The binder covered a patch of a GNAT family acetyltransferase from Lachnospiraceae that ran from the short helices near the N-terminus, across the face of a β-sheet, to a neighboring loop. The surface mixed aromatic side chains and exposed backbone with arginines and lysines. All structures and outcomes here came from computation, and no affinity was measured.

Target sequence: MIDRHSLLALNFYKKSPFTGSDGNMRYRVEKIEFPIPDTEDEKEVKLQATIWPGPFAFAKTDEEKMTRQTADFSEEGLCALVDWLNEKQPEF

Starting binder, 88 residues: GDEDDDDEFARLLRELEEYIRHFIDQMDKLLEFFKEGRIDKDDVEEDFFEYQDQFNGEFDEDEFKDFGDFKRRFEREAQEFRREIYRV

This is the structural model for those sequences.
């Protein structure tokens, strides 16, 4: 089971993705940005979790094996991703 | 203020401790995959390199005075992990 404290503080994700594993489930949590419609340079920032079956790293795993979930870039969103990861983990 | 800096310093120390604990835990899991023959040395290095880059990029030694101790601790754990991989 993944604890919220296992996924570092929210501020970490402003600069870097975070990769981990729980059993055979591997995961990556990262910031993603979407252009905001009708603005020139503004972007909406969200969190995205990607999961895939182990044992290989993200870069060596086929995209077809990956599942993704997004959430608001906020403490609540990060907690929601933790819940989602734990919900999915038994499938691996 | 200086009191605000002390509180932020305490928070940064906790974050560094948590990161190092997470690193150790994840390296133990990768070592298990490696010993089971499910991944090879190059696969292990891929994940290990990512953690090392994150540590160097996320925790700037110029931001607080005790960073050197955490850097030495991280480097010791990283070296121990590498020794395990090459020993097997």

The binder met this surface with its first two helices and the loop between them. Each candidate carried changes to the reference, the best binder so far, and was compared with it.

Asp47→Ser/Tyr51→Val/Glu58→Trp was predicted to destabilize the complex. In the reference, these second-helix residues had formed a salt bridge with target Arg26, hydrogen-bonded to the backbone of target Thr19, and lain against target Phe12, Lys15 and Ser16, respectively. The candidate could not be placed reliably on the target, so its contacts offered no explanation, and it was dropped.

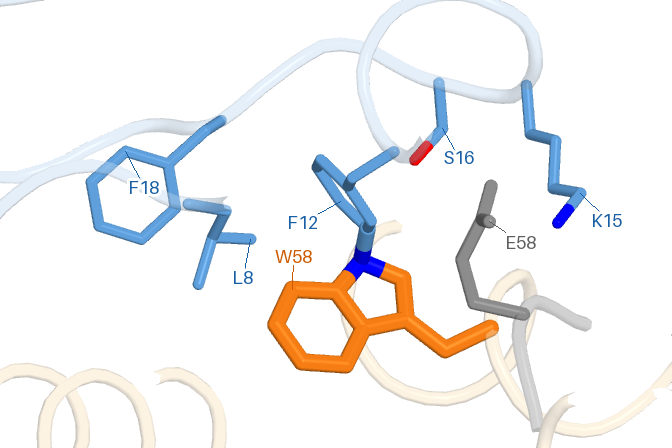
Glu58→Trp is shown near target Phe12, Lys15 and Ser16, with the old side chain gray, the new one orange and target residues blue. Dashes in these pictures mark polar contacts in a single prediction; the discussion ignores those that don't recur across predictions.

Arg11→Glu/Glu58→Gln was predicted to boost binding greatly and became the reference. Where Glu58 had only rested against the target, Gln58 hydrogen-bonded to target Ser16 and the backbone of Phe12, and through its own backbone to Lys15. An amide can donate a hydrogen bond to a backbone carbonyl, which a carboxylate cannot. Binder position 11, in the first helix, had no lasting contact before or after, though losing a positive charge may also have helped on this basic surface.

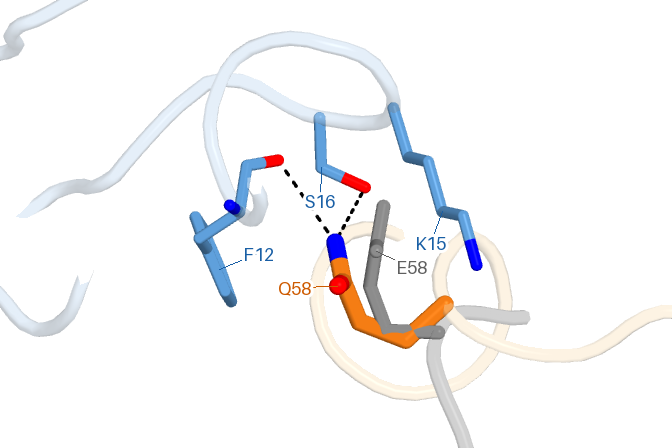
Glu58→Gln is shown with target Phe12, Lys15 and Ser16.

With Gln26→Arg/Glu46→Asp, predicted binding was reduced, and the reference stood. Binder Gln26, in the first helix, had lain over target Gly20 and hydrogen-bonded to Ser21. The arginine instead reached the backbone of target Pro55 and pressed against the target's own Arg26, where repulsion was likely. In the second helix, Asp46 gained a salt bridge with target Lys60 but lost contact with Ala59.

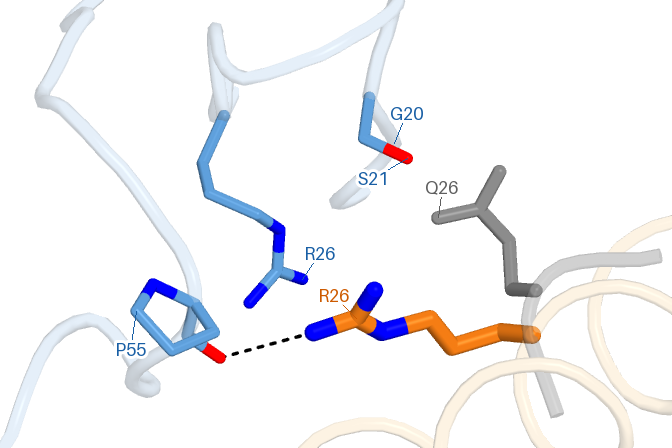
Gln26→Arg is shown among target Gly20, Ser21, Arg26 and Pro55.

Glu46→Gln/Glu50→Trp was computed to be highly unfavorable and was discarded. Binder Glu50, in the second helix, had hydrogen-bonded to target Thr19 and paired with Arg28. Tryptophan, bulky and uncharged, only grazed that arginine, which plausibly explained much of the loss. Binder Gln46 still touched target Lys60 but no longer Ala59.

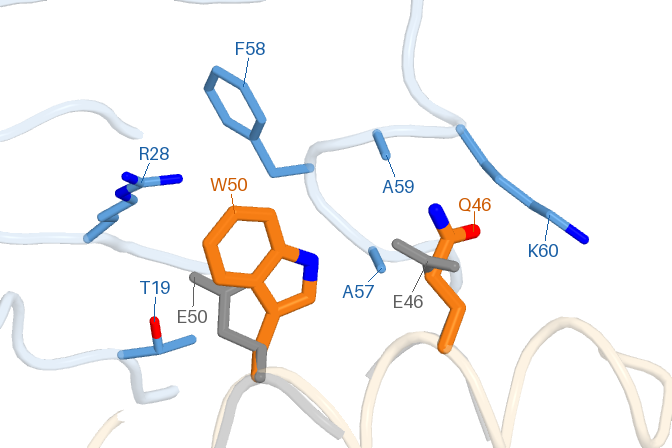
Glu46→Gln and Glu50→Trp are shown with target Thr19, Arg28, Ala59 and Lys60.

Phe33→Met/Arg38→Leu/Gly57→Thr left predicted binding essentially unchanged and was not kept. Methionine covered target Pro55 as phenylalanine had, while Leu38, in the binder's loop, made less contact with that proline than arginine had. Binder position 57 stayed at the fringe of target Lys15 and Ser16.

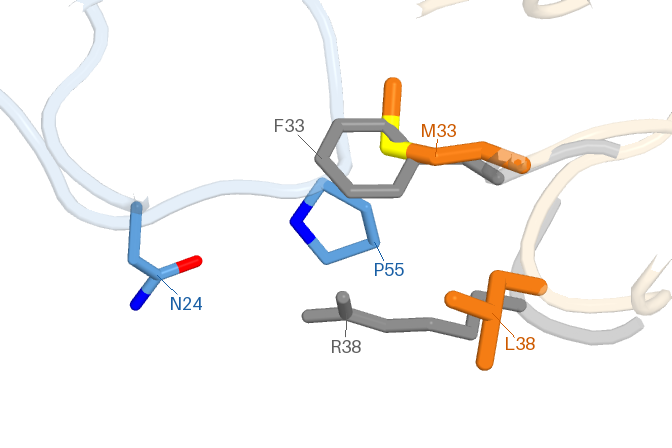
Arg38→Leu and Phe33→Met are shown near target Asn24 and Pro55.

Glu15→Asp/Phe34→Leu was predicted to stabilize the complex, and both changes were carried forward. Like the glutamate, binder Asp15 sat against target Leu8 and Ala9 and hydrogen-bonded to the latter's backbone. Binder position 34 had no persistent target contact in either form. The gain appeared nearby, where binder Glu11 now touched target Ala9 and hydrogen-bonded to Asn11, perhaps because the first helix settled differently.

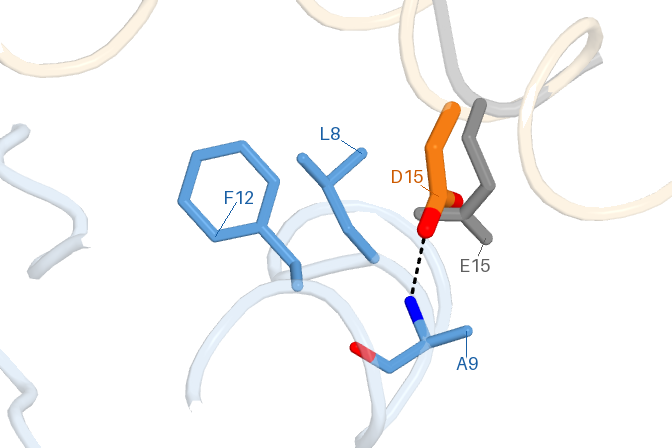
Glu15→Asp is shown beside target Leu8, Ala9 and Phe12.

Tyr19→Gln/Glu50→Asp was predicted to diminish binding and was set aside. Binder Tyr19 had nestled among target Leu8, Phe12 and Phe18, a hydrophobic cluster well suited to an aromatic ring, and glutamine lost Phe18. Binder Asp50 kept its charge but, one carbon shorter, reached neither target Arg28 nor Thr19. Either loss could have been responsible.

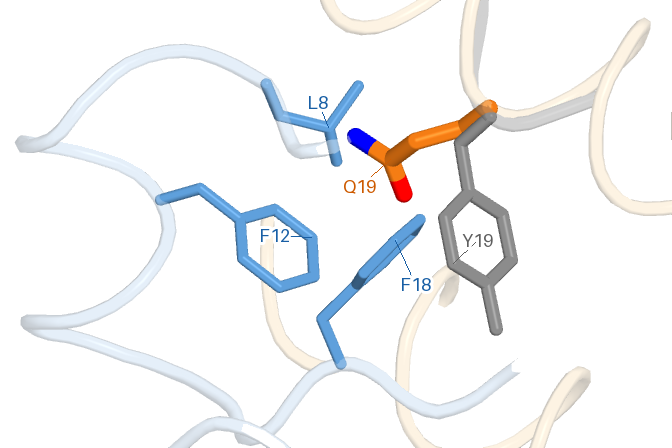
Tyr19→Gln is shown with target Leu8, Phe12 and Phe18.

For Glu11→Arg/Asp47→Ala, predicted binding was sharply reduced, so the reference remained. Binder Arg11 gave up the contacts with target Ala9 and Asn11, and Ala47 could not pair with target Arg26. Binder Glu50 also shifted away from target Thr19 and Arg28 toward the backbone of Phe58 and Ala59, leaving both target arginines without their former acidic partners.

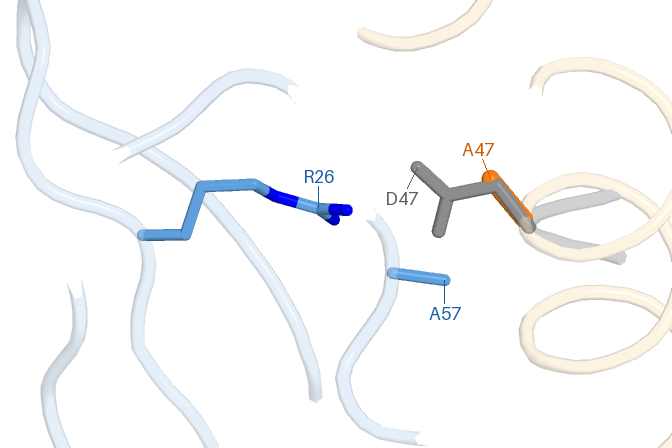
Asp47→Ala is shown near target Arg26 and Ala57.

Asp43→Gln/Glu50→Asn/Gln58→Asn was predicted to destabilize the complex severely and was rejected. All three lay along the second helix. Gln43 still touched target Phe56 and Lys60 but had no charge for a salt bridge, and Asn50 fell away from the target. Asn58 retained an amide yet lost the glutamine's hydrogen bonds, suggesting that reach mattered there too.

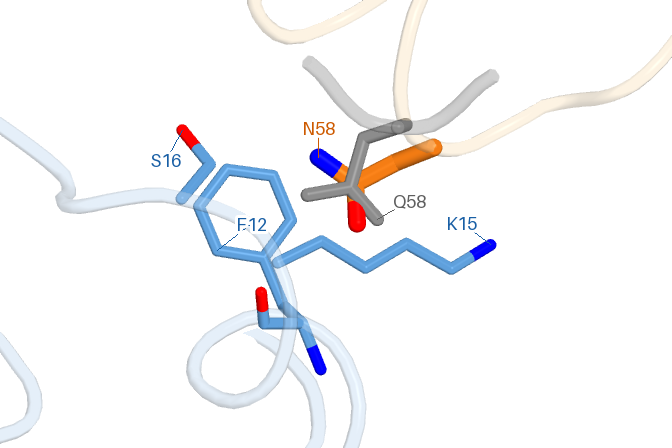
Gln58→Asn is shown with target Phe12, Lys15 and Ser16.

Phe33→Gln/Asp47→Thr was computed to be roughly neutral and was not adopted. Binder Gln33 only brushed target Pro55, and Thr47 lost the salt bridge with target Arg26. New hydrogen bonds from binder Gln26 and Tyr51 to the target backbone may have compensated. The Asp47 salt bridge thus seemed dispensable, so its loss alone probably did not explain the earlier alanine result.

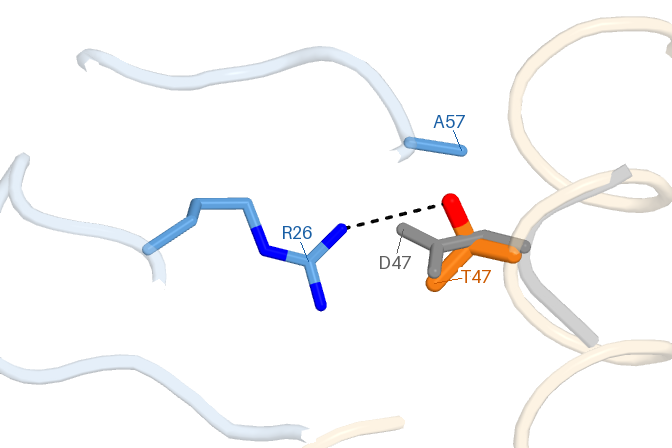
Asp47→Thr is shown near target Arg26 and Ala57.

With Glu18→Gln/Gln26→Glu/Ile39→Leu, predicted binding was improved, giving a new reference. Binder Gln18 kept its contact with target Leu8 and also reached His5, hydrogen-bonding to its backbone. Binder Glu26 kept the contacts with target Gly20 and Ser21 and added a hydrogen bond to the serine's backbone, and its charge may have suited nearby target Arg26. In the loop, Leu39 covered target Pro55 and Phe56 as isoleucine had. The three contributions could not be separated.

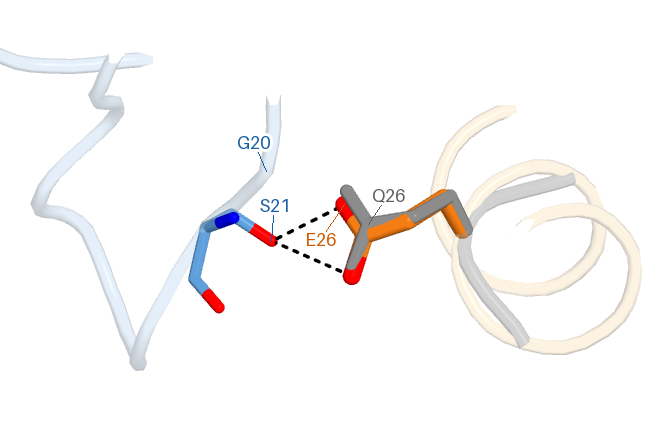
Gln26→Glu is shown with target Gly20 and Ser21.

Tyr19→Arg/Glu46→Ala was computed to be unfavorable and went no further. Binder Arg19 touched target Leu8 but neither Phe12 nor Phe18, consistent with a charged side chain fitting that cluster poorly. Binder Ala46 lost target Ala59 while staying against Lys60.

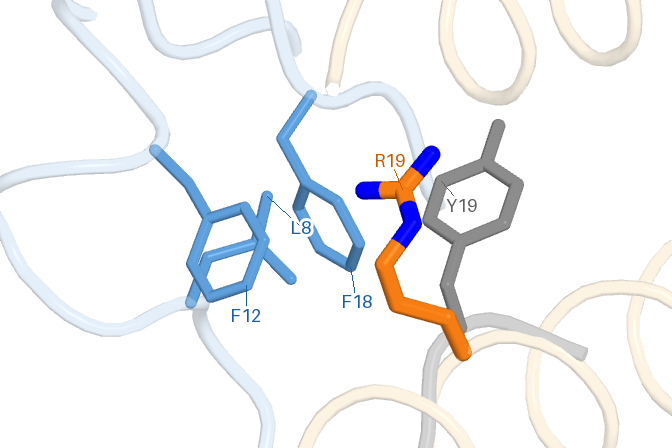
Tyr19→Arg is shown with target Leu8, Phe12 and Phe18.

Predicted binding was about the same after Glu8→Asp/Asp42→Glu, and the reference was retained. Both changes preserved charge at the rim of the interface, where binder positions 8 and 42 made only glancing contact with target Asn11 and Lys60, respectively, before and after.

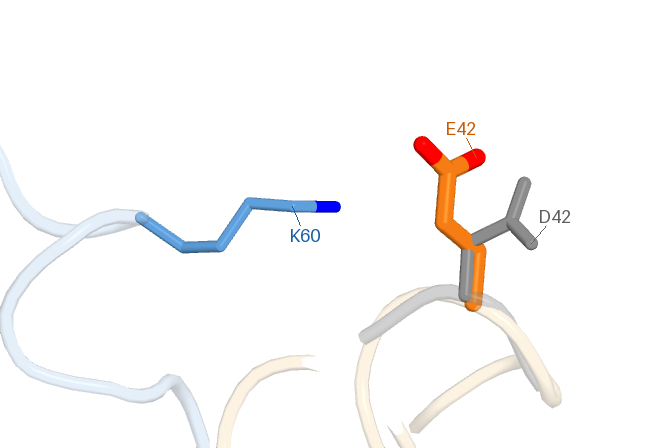
Asp42→Glu is shown near target Lys60.

Glu11→Arg/Glu26→Arg was predicted to diminish binding and was dropped. Binder Arg11 lost the hydrogen bond to target Asn11, while binder Arg26 left target Gly20 and Ser21 and again crowded target Arg26. Reversing two negative charges probably worked against the basic surface.

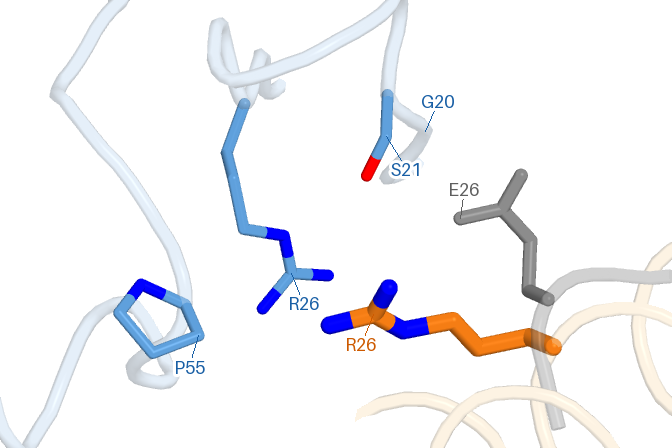
Glu26→Arg is shown among target Gly20, Ser21, Arg26 and Pro55.

Ile24→Val/Asp40→Thr/Phe67→Leu had little effect on predicted binding and was not carried forward. These positions, in the binder's first helix, loop and third helix, had no sustained target contact with either side chain.

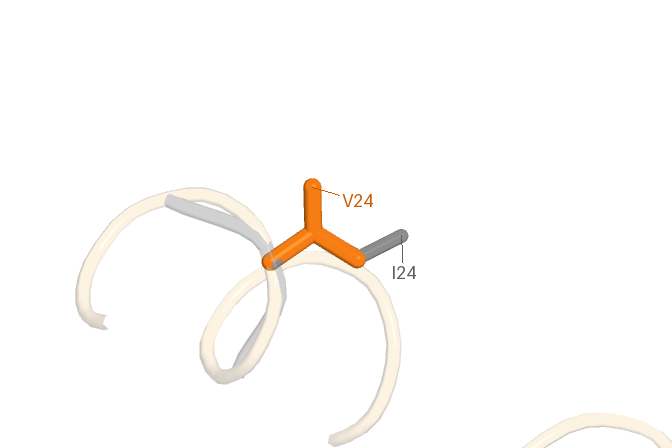
Ile24→Val is shown, with no target residue near enough to draw.

Glu46→Ala/Asp66→Glu was computed to be about neutral, leaving the reference in place. Binder Ala46 again kept target Lys60 and lost Ala59, and position 66, in the third helix, had no regular contact. This tolerance of alanine suggested that Tyr19→Arg had caused the loss in the earlier pairing.

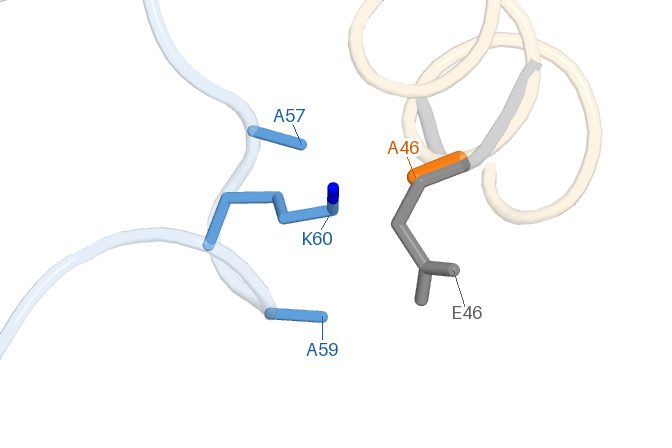
Glu46→Ala is shown with target Ala57, Ala59 and Lys60.

The best design overall combined Arg11→Glu/Glu15→Asp/Glu18→Gln/Gln26→Glu/Phe34→Leu/Ile39→Leu/Glu58→Gln. Its predicted binding was greatly improved over the start, and its interface was modelled with confidence.

Final binder: GDEDDDDEFAELLRDLEQYIRHFIDEMDKLLEFLKEGRLDKDDVEEDFFEYQDQFNGQFDEDEFKDFGDFKRRFEREAQEFRREIYRV

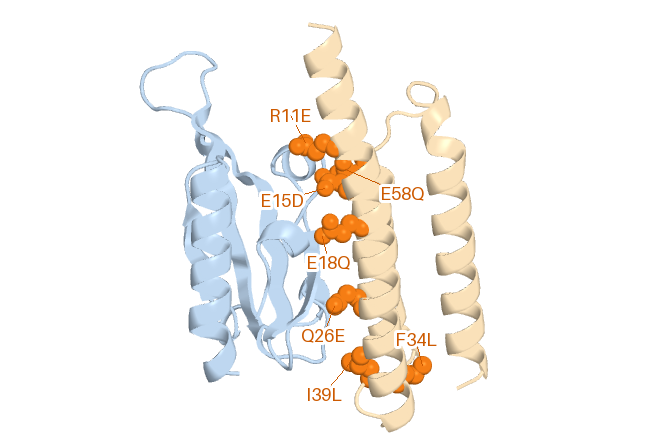
The whole final complex is shown with the target pale blue, the binder pale orange and the side chains that differ from the start as orange spheres.

Although no change was tested alone, the predictions favored an acidic binder face with side chains long enough to reach their partners. On the first helix, that meant Glu11, Asp15 and Gln18 along the target's N-terminal stretch, aromatic Tyr19 in the target's Leu8, Phe12 and Phe18 cluster, and Glu26 at target Ser21. In the loop, a branched hydrophobic residue at 39 covered target Pro55 and Phe56. On the second helix, the predictions favored Glu50 for target Arg28 and Gln58 for target Phe12, Lys15 and Ser16, while Asp43 paired with target Lys60 and the unvaried Gln54 hydrogen-bonded to target Thr19. Binder positions 33, 46 and 47 tolerated some substitution. The predictions argued against arginine at binder positions 11, 19 or 26, losing the ring at 19, shortening 50 or 58, and removing the charge at 50.